The target is a histidine-containing phosphotransfer protein from Salvia. Its site is a helical surface with a hydrophobic patch flanked by polar and charged side chains.

Target sequence: MDFKSMDTKALHSLLIDSIHELEKQKFVDHHFRECHSLKEDNGLSFFLDLILIFLSDVESAVNEMEKAMNQEVVDFNQIYSYYIKLKGSSACIGACRITSTCSNLRYAIDNKSKEGCVQTISLMKDEYNGLNDQLSNIIKIEQELVSRATGQEQRDVIIRGVDGCRNI

The starting design, a 78-residue minibinder that meets the site with two helices: MSKEEKLESMLKILKNVGPGIPFIQKIFLNKVKRYLKEFDKDDPDSKEKIKDFLEHLDEILVDVIKDADDLLKRMLED

Here is the predicted structure of the unmutated complex.
């Protein structure tokens, strides 16, 4: 889909529709659209930044937990610390499928089950990949909207005689 | 496990958990700012959003603190 050819109002409508569709399919819950609404008070990049930080945190935690499973002795307290981080952040942004895998991970930690942890980390990785694929268009739309706003702000600064562009 | 090894493990755990708290706080603080700006006592949507926010705050932030405390207690029991 060519988002650069769409006008800005059409992109905003497509973004809202895309968020509602993800919520309808239960890839996210209502907290996700509420996080989107916060950009009205925090700048256009706010929602994009939350998404990218969250996805990076899940990927990093999954990679580190996989490494921990390859150790001769499994450190379940290390896995528990990643569980705490991911449960909180996923619930907060509304990534409800990842939140659900955190419950499975907690059960495996409490039983000190290496096999349970390996299975749940694999499930979490699958849910991360699925969410990442589903967010692809939302990320591209957000990136385009932010790019348009940044270009407009830079042009407005130059016109008003504020020299913030030392090399432009 | 030696006292020094326990402290090192606790620092590693705090480094994993710690960055998650600022992410959560950023969302909650901005939700508070939004509700204070837009609150209308005569609008039932305003009251429902505050109720949902307080339940969400309790569920997430309180549980993070409880789980972090539980983890530290497990580590101290040897």
């Amino acid at each position: 889909m060519d988002f650069k050819s769409m006008d800005t109002k059409a992109l905003h409508s497509l973004l809202i529709d895309s968020i509602h569709e993800l919520e309808k399919q239960k890839f996210v819950d209502h907290h996700f659209r509420e996080c989107h609404s916060l950009k009205e008070d925090n700048g256009l990049s706010f929602f994009l930044d939350l998404i990218l930080i969250f996805l990076s945190d899940v990927e990093s935690a999954v990679n580190e937990m996989e490494k921990a499973m390859n150790q001769e002795v499994v450190d379940f307290n290390q896995i528990y610390s990643y569980y705490i981080k991911l449960k909180g952040s996923s619930a907060c942004i509304g990534a409800c499928r990842i939140t659900s895998t955190c419950s499975n991970l907690r059960y495996a930690i409490d039983n000190k089950s290496k096999e349970g942890c390996v299975q749940t980390i694999s499930l979490m990785k699958d849910e991360y990949n699925g969410l990442n694929d589903q967010l692809s268009n939302i990320i591209k739309i957000e990136q385009e909207l932010v790019s348009r706003a940044t270009g407009q702000e830079q042009r407005d600064v130059i016109i008003r005689g504020v020299d913030g562009c030392r090399n432009i | 496990m030696s006292k020094e090894e326990k402290l090192e493990s606790m620092l590693k755990i705090l480094k994993n958990v710690g960055p998650g708290i600022p992410f959560i706080q950023k969302i909650f603080l901005n939700k508070v700012k939004r509700y204070l700006k837009e609150f209308d006592k005569d609008d039932p949507d305003s009251k429902e959003k505050i109720k949902d926010f307080l339940e969400h705050l309790d569920e997430i932030l309180v549980d993070v603190i409880k789980d972090a405390d539980d983890l530290l207690k497990r580590m101290l029991e040897d």

Nothing here is measured in a lab: structures and outcomes alike are computed predictions. Each round mutates the best binder so far, the working design, and is compared with it. Mutations always belong to the binder.

In round 1, K12E/N30L is predicted to bind worse. On binder helix 1, L30 keeps the asparagine's contacts with target L38, N42 and F46 but cannot hydrogen-bond to N42, while K12E removes only a glancing contact with target Q78. The binder also shifts, taking its N16 away from target S81 and Y82. Lost hydrogen bonds may be the cost, though neither mutation is isolated.

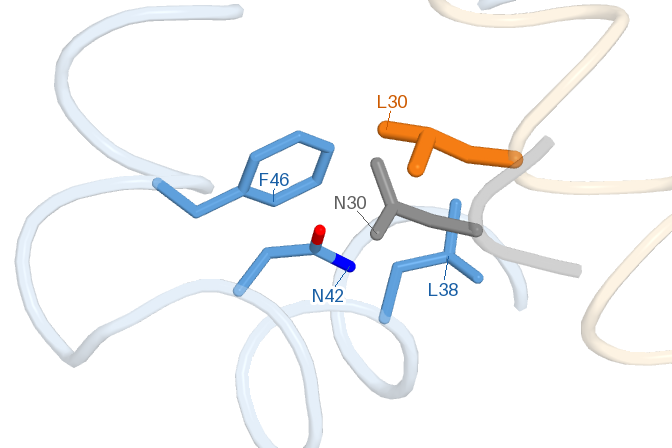
N30L beside target L38, N42 and F46, with the old side chain gray, the new one orange and target residues blue. In every panel, a dashed line is a polar contact in that particular model; a bond that most other predictions lack is treated as absent in the text.

Round 2, R34E/L71I, is a large predicted loss. Binder R34 forms salt bridges with target E40 and D41, and binder L71, on helix 2, nestles among target N77, Y80, S81 and I84. The variant cannot be placed reliably, so we can only infer that glutamate is repelled by the acidic pair, or that isoleucine fits poorly.

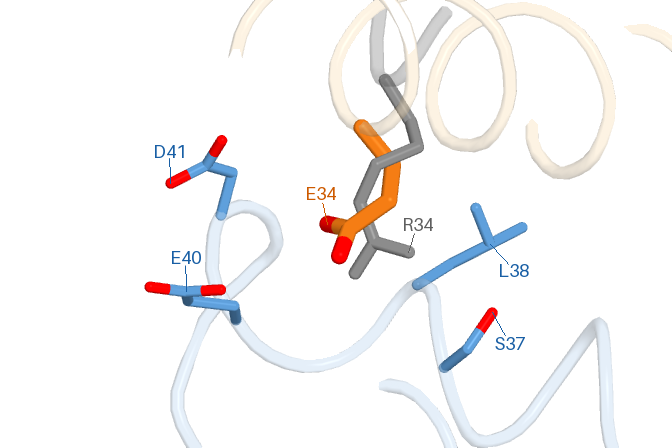
R34E with target S37, L38, E40 and D41.

Round 3 tries I13T/D67V, which is predicted to bind far worse. Beforehand, binder I13 touches target N77 and S81, and binder D67 lies against target Y80 and I84 while pairing with K87 and R106. No dependable binding arrangement emerges afterwards. Valine's inability to form those salt bridges is a plausible cause.

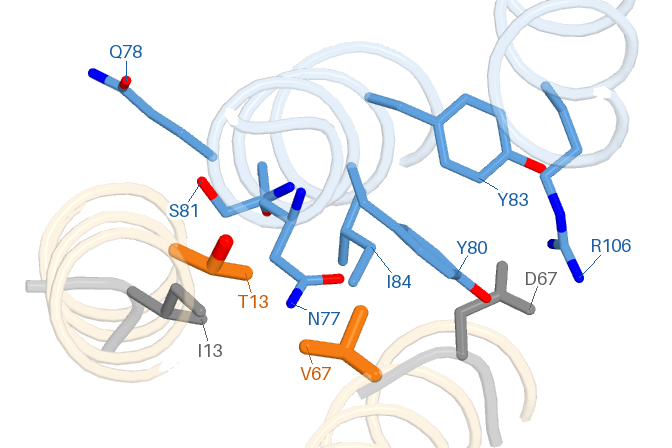
I13T/D67V overlaid on the earlier pose, near target N77, Y80, S81, I84 and R106.

In round 4, N16V is predicted to bind better. This helix 1 position gives up hydrogen bonds to target S81 and Y82 and instead rests against S81, Y82 and K85. Asparagine must shed water to make its bonds, so a compact nonpolar contact may be the better bargain here. V16 joins the working design.

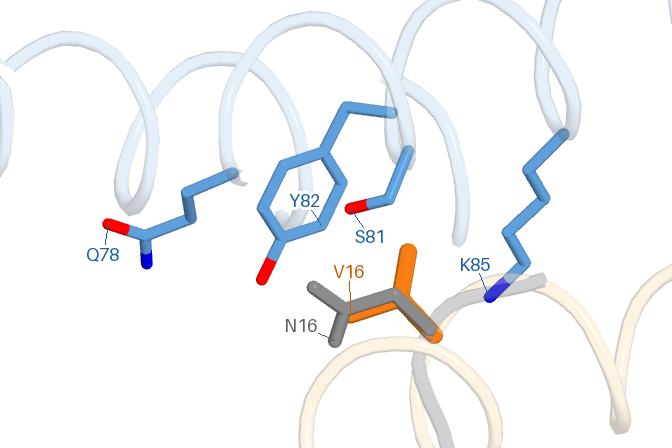
N16V among target Q78, S81, Y82 and K85.

Round 5, I27V/I60V, brings a predicted gain. Each side chain loses one carbon. Binder V27 still reaches target C35, L50 and C92, while V60 on helix 2 adds target G88 to its contacts with A91 and C92. Binder F23 and H56 now touch target C92 too, suggesting that less bulk lets both helices settle around these small residues. Both mutations are carried forward.

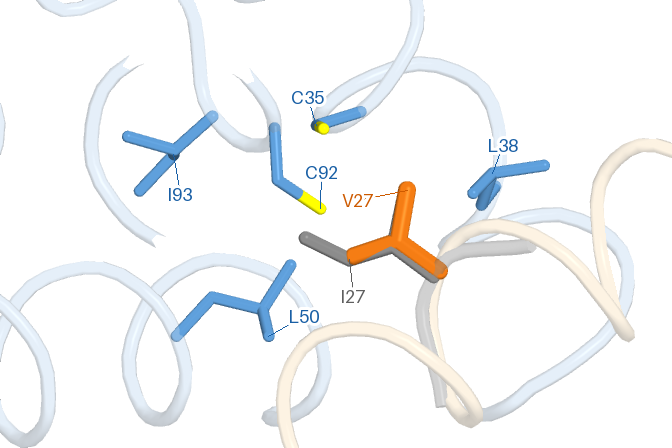
I27V facing target C35, L38, L50, C92 and I93.

In round 6, D67N/D70I/R74L is predicted to be very harmful. All three original helix 2 residues lie along target Y80, the aspartates pairing with target R106 and the arginine with target D110. Neutral replacements cannot keep those salt bridges, which may be why the variant has no trustworthy placement.

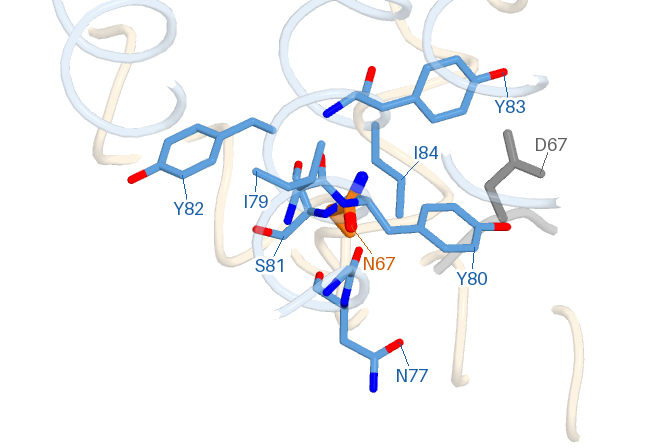
D67N overlaid on the earlier pose, near target Y80, S81, Y83 and I84.

Round 7 introduces I24T/K26F and is predicted to bind far worse. On helix 1, T24 keeps contact with target C92 but loses G88, while F26 meets target F46 just as lysine does. Nearby, binder F23 loses target I93 and binder V27 loses target C35. A smaller, polar residue in the hydrophobic patch is a likely culprit, although K26F may contribute.

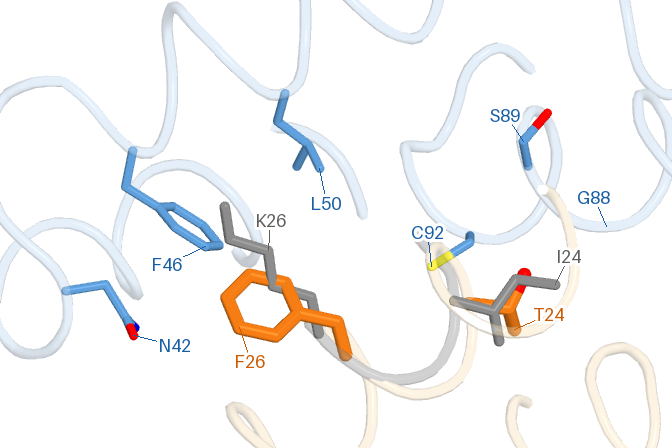
I24T/K26F with target N42, F46, L50, G88, S89 and C92.

Round 8, H56F, is a predicted loss. The new ring on helix 2 still touches target H31 and C92, but histidine's hydrogen bonds to target H31 and the A91 backbone are gone, as are two salt bridges made by helix 1. This position seems to need the ring's polar nitrogens as well as its shape.

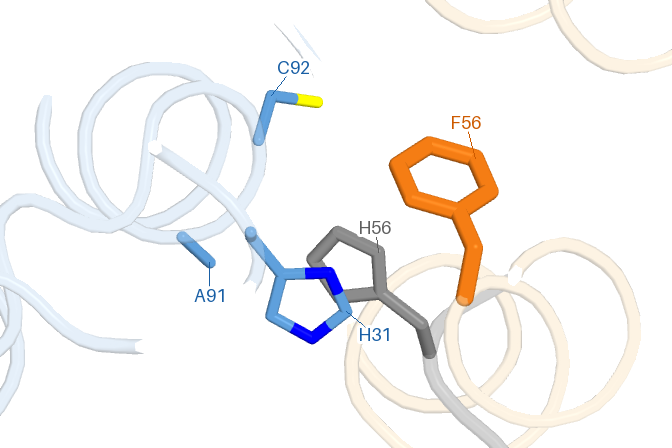
H56F next to target H31, A91 and C92.

In round 9, R34S/D67I is predicted to be very harmful. It removes the charges that pair with target E40 and D41 at one end of the site and R106 at the other, and the resulting complex is too uncertain to read. Every variant so far that replaces binder D67 fares badly, though each carries other mutations.

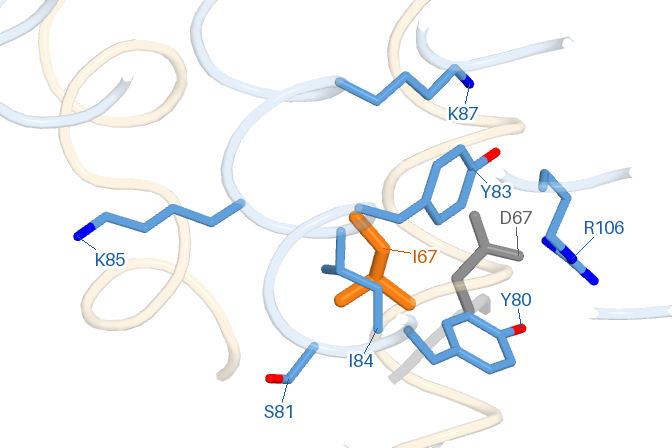
D67I overlaid on the earlier pose, near target Y80, I84, K87 and R106.

Round 10, P19S/Y35F/A68T, is predicted to be helpful. On helix 1, proline only grazes target K85, whereas serine hydrogen-bonds to it. Binder F35 gives up a faint contact with target E34, and binder T68, like alanine, just brushes target I84. The new bond is an appealing explanation, but binder F28 and H56 also gain contacts, and the credit cannot be divided. All three mutations enter the working design.

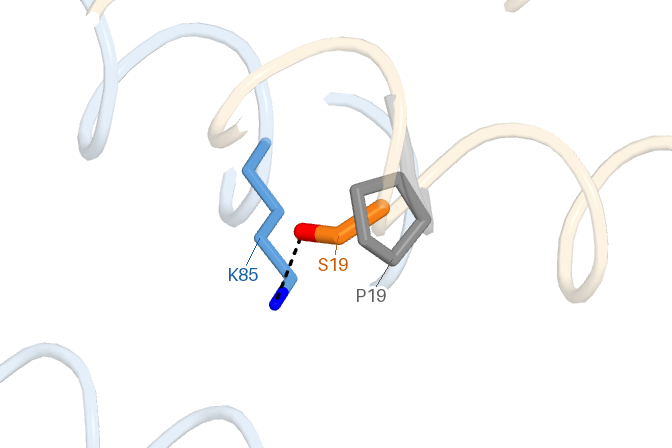
P19S beside target K85.

In round 11, I13N is predicted to be harmless. Asparagine stays against target S81 and lets go of N77, while binder V16 picks up target K85. A large hydrophobic side chain appears unnecessary here, which points suspicion for round 3 toward D67V. With no gain, the working design keeps I13.

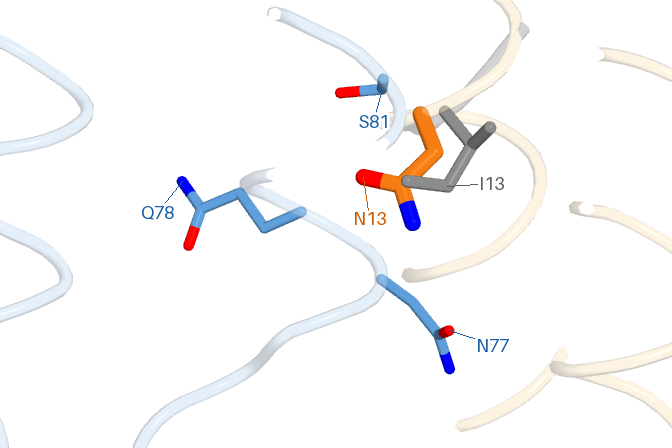
I13N with target N77, Q78 and S81.

Round 12, R34Y/D52E, is predicted to bind about as well and is not kept. Tyrosine loses arginine's salt bridges and hydrogen bonds but leans on target S37 and L38. On helix 2, E52 preserves the hydrogen bond to target H30 and remains near the like charge of target E34. Binder position 34 can therefore do without a positive charge in this pairing, perhaps because ring packing compensates.

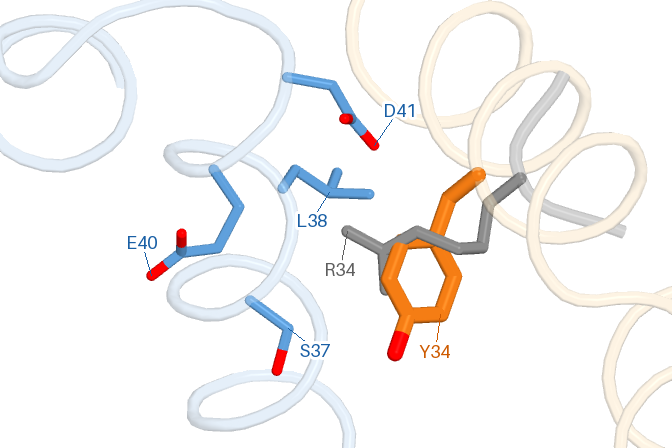
R34Y alongside target S37, L38, E40 and D41.

Round 13, I24T/D40L/D63E, gives a large predicted loss. Binder position 40 sits in a loop with no lasting target contact, and binder E63 retains the salt bridge to target K87. Binder T24 again loses target G88. Two poor variants now share I24T, strengthening the case against it without isolating it.

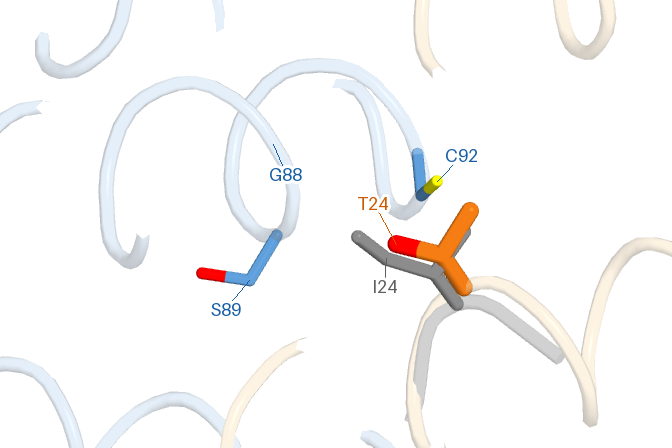
I24T facing target G88, S89 and C92.

In round 14, V64I is predicted to be neutral. Either side chain on helix 2 touches target I84, so the extra carbon finds no new partner. The salt bridge from binder R34 to target D41 lapses without evident cost. V64 stays.

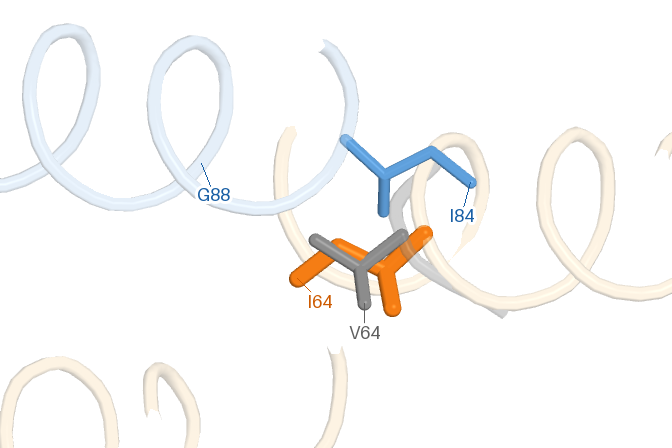
V64I near target I84 and G88.

Round 15 combines I13N/V64I, with no predicted gain or loss. As in the single mutants, binder N13 touches only target S81 and binder I64 meets target I84. A new hydrogen bond from binder D78 to target N77 comes alongside lost contacts elsewhere. The two neutral mutations remain neutral together, and neither is adopted.

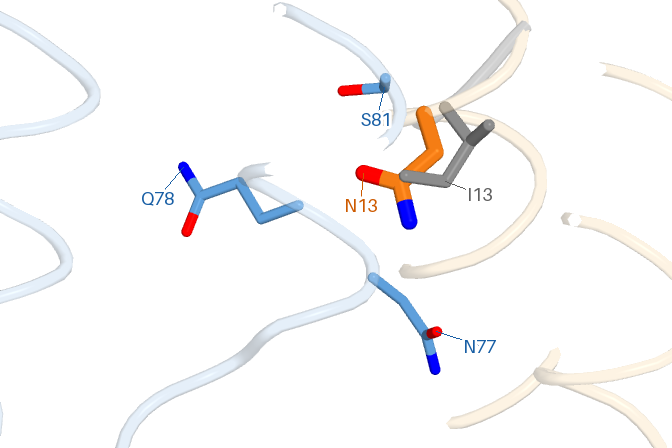
I13N in the double mutant, with target N77, Q78 and S81.

In round 16, V16D/N30T is predicted to bind worse. Binder D16 loses valine's contacts with target S81 and Y82 and only skims K85, despite their opposite charges. Binder T30 keeps the hydrogen bond to target N42 and adds contact with D41. The lost packing at position 16 thus looks the likelier cause.

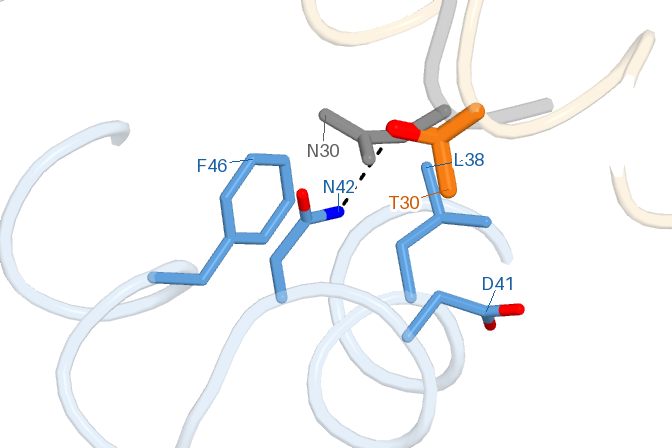
N30T among target L38, D41, N42 and F46.

Round 17, V16T/V64I/M75Q, is predicted to be harmless, leaving the working design unchanged. Threonine, branched like valine, preserves the contacts with target S81 and Y82, hinting that shape matters more here than strict hydrophobicity. Binder I64 still meets target I84, and binder Q75 replaces methionine's packing against target N77 with a hydrogen bond.

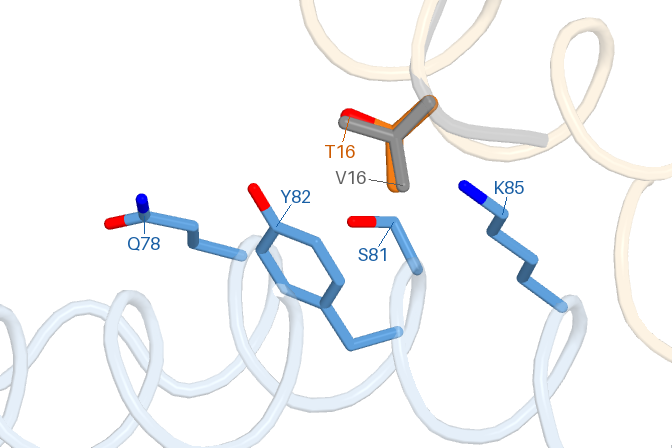
V16T with target Q78, S81, Y82 and K85.

In round 18, S9R is predicted to bind about equally well and is not retained. Serine on helix 1 has no regular partner, whereas arginine reaches target D75 and forms a salt bridge. Such a peripheral pair may add little because water competes for both charges.

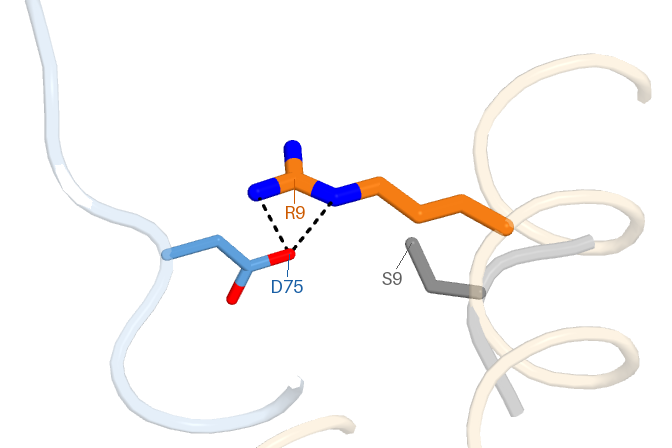
S9R beside target D75.

The best design overall is that of round 10, which carries N16V/P19S/I27V/Y35F/I60V/A68T and is predicted to bind far better than the start, with a confidently modelled interface.

Its sequence: MSKEEKLESMLKILKVVGSGIPFIQKVFLNKVKRFLKEFDKDDPDSKEKIKDFLEHLDEVLVDVIKDTDDLLKRMLED

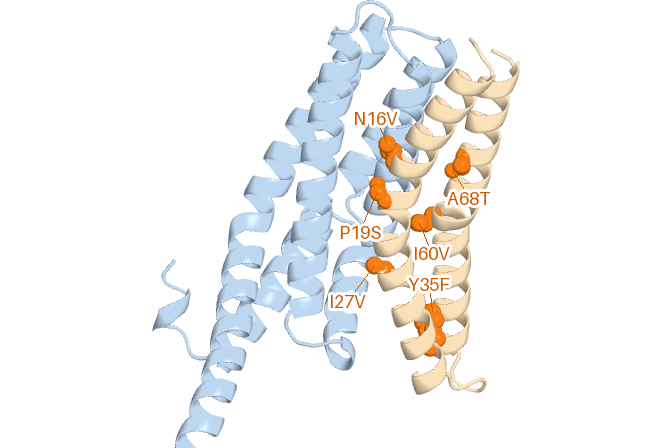
The final complex, with the target pale blue, the binder pale orange and side chains that differ from the start as orange spheres.

The predictions favor a closely fitted hydrophobic center. Binder F23 lies among target L50, I53, F54 and I93, while binder I24, V27, F28 and V60 surround target C92. Valines at binder positions 27 and 60, taken together, are preferred to isoleucines. Beside this center, binder position 16 suits a small branched side chain, valine or threonine, against target S81 and Y82. Binder S19, helpful as part of a trio, offers a hydrogen bond to target K85.

Farther out, the predictions favor keeping polar partners: binder H56 for target H31 and A91, probably a hydrogen-bonding residue at binder position 30 for target N42, and the charged binder trio D67, D70 and R74 along target Y80, R106 and D110. Binder position 34 appears to want a large side chain, arginine or tyrosine. They argue against phenylalanine at binder position 56 and, on the evidence of combined mutations, against threonine at 24, aspartate at 16, glutamate or serine at 34, and removing the negative charge at 67.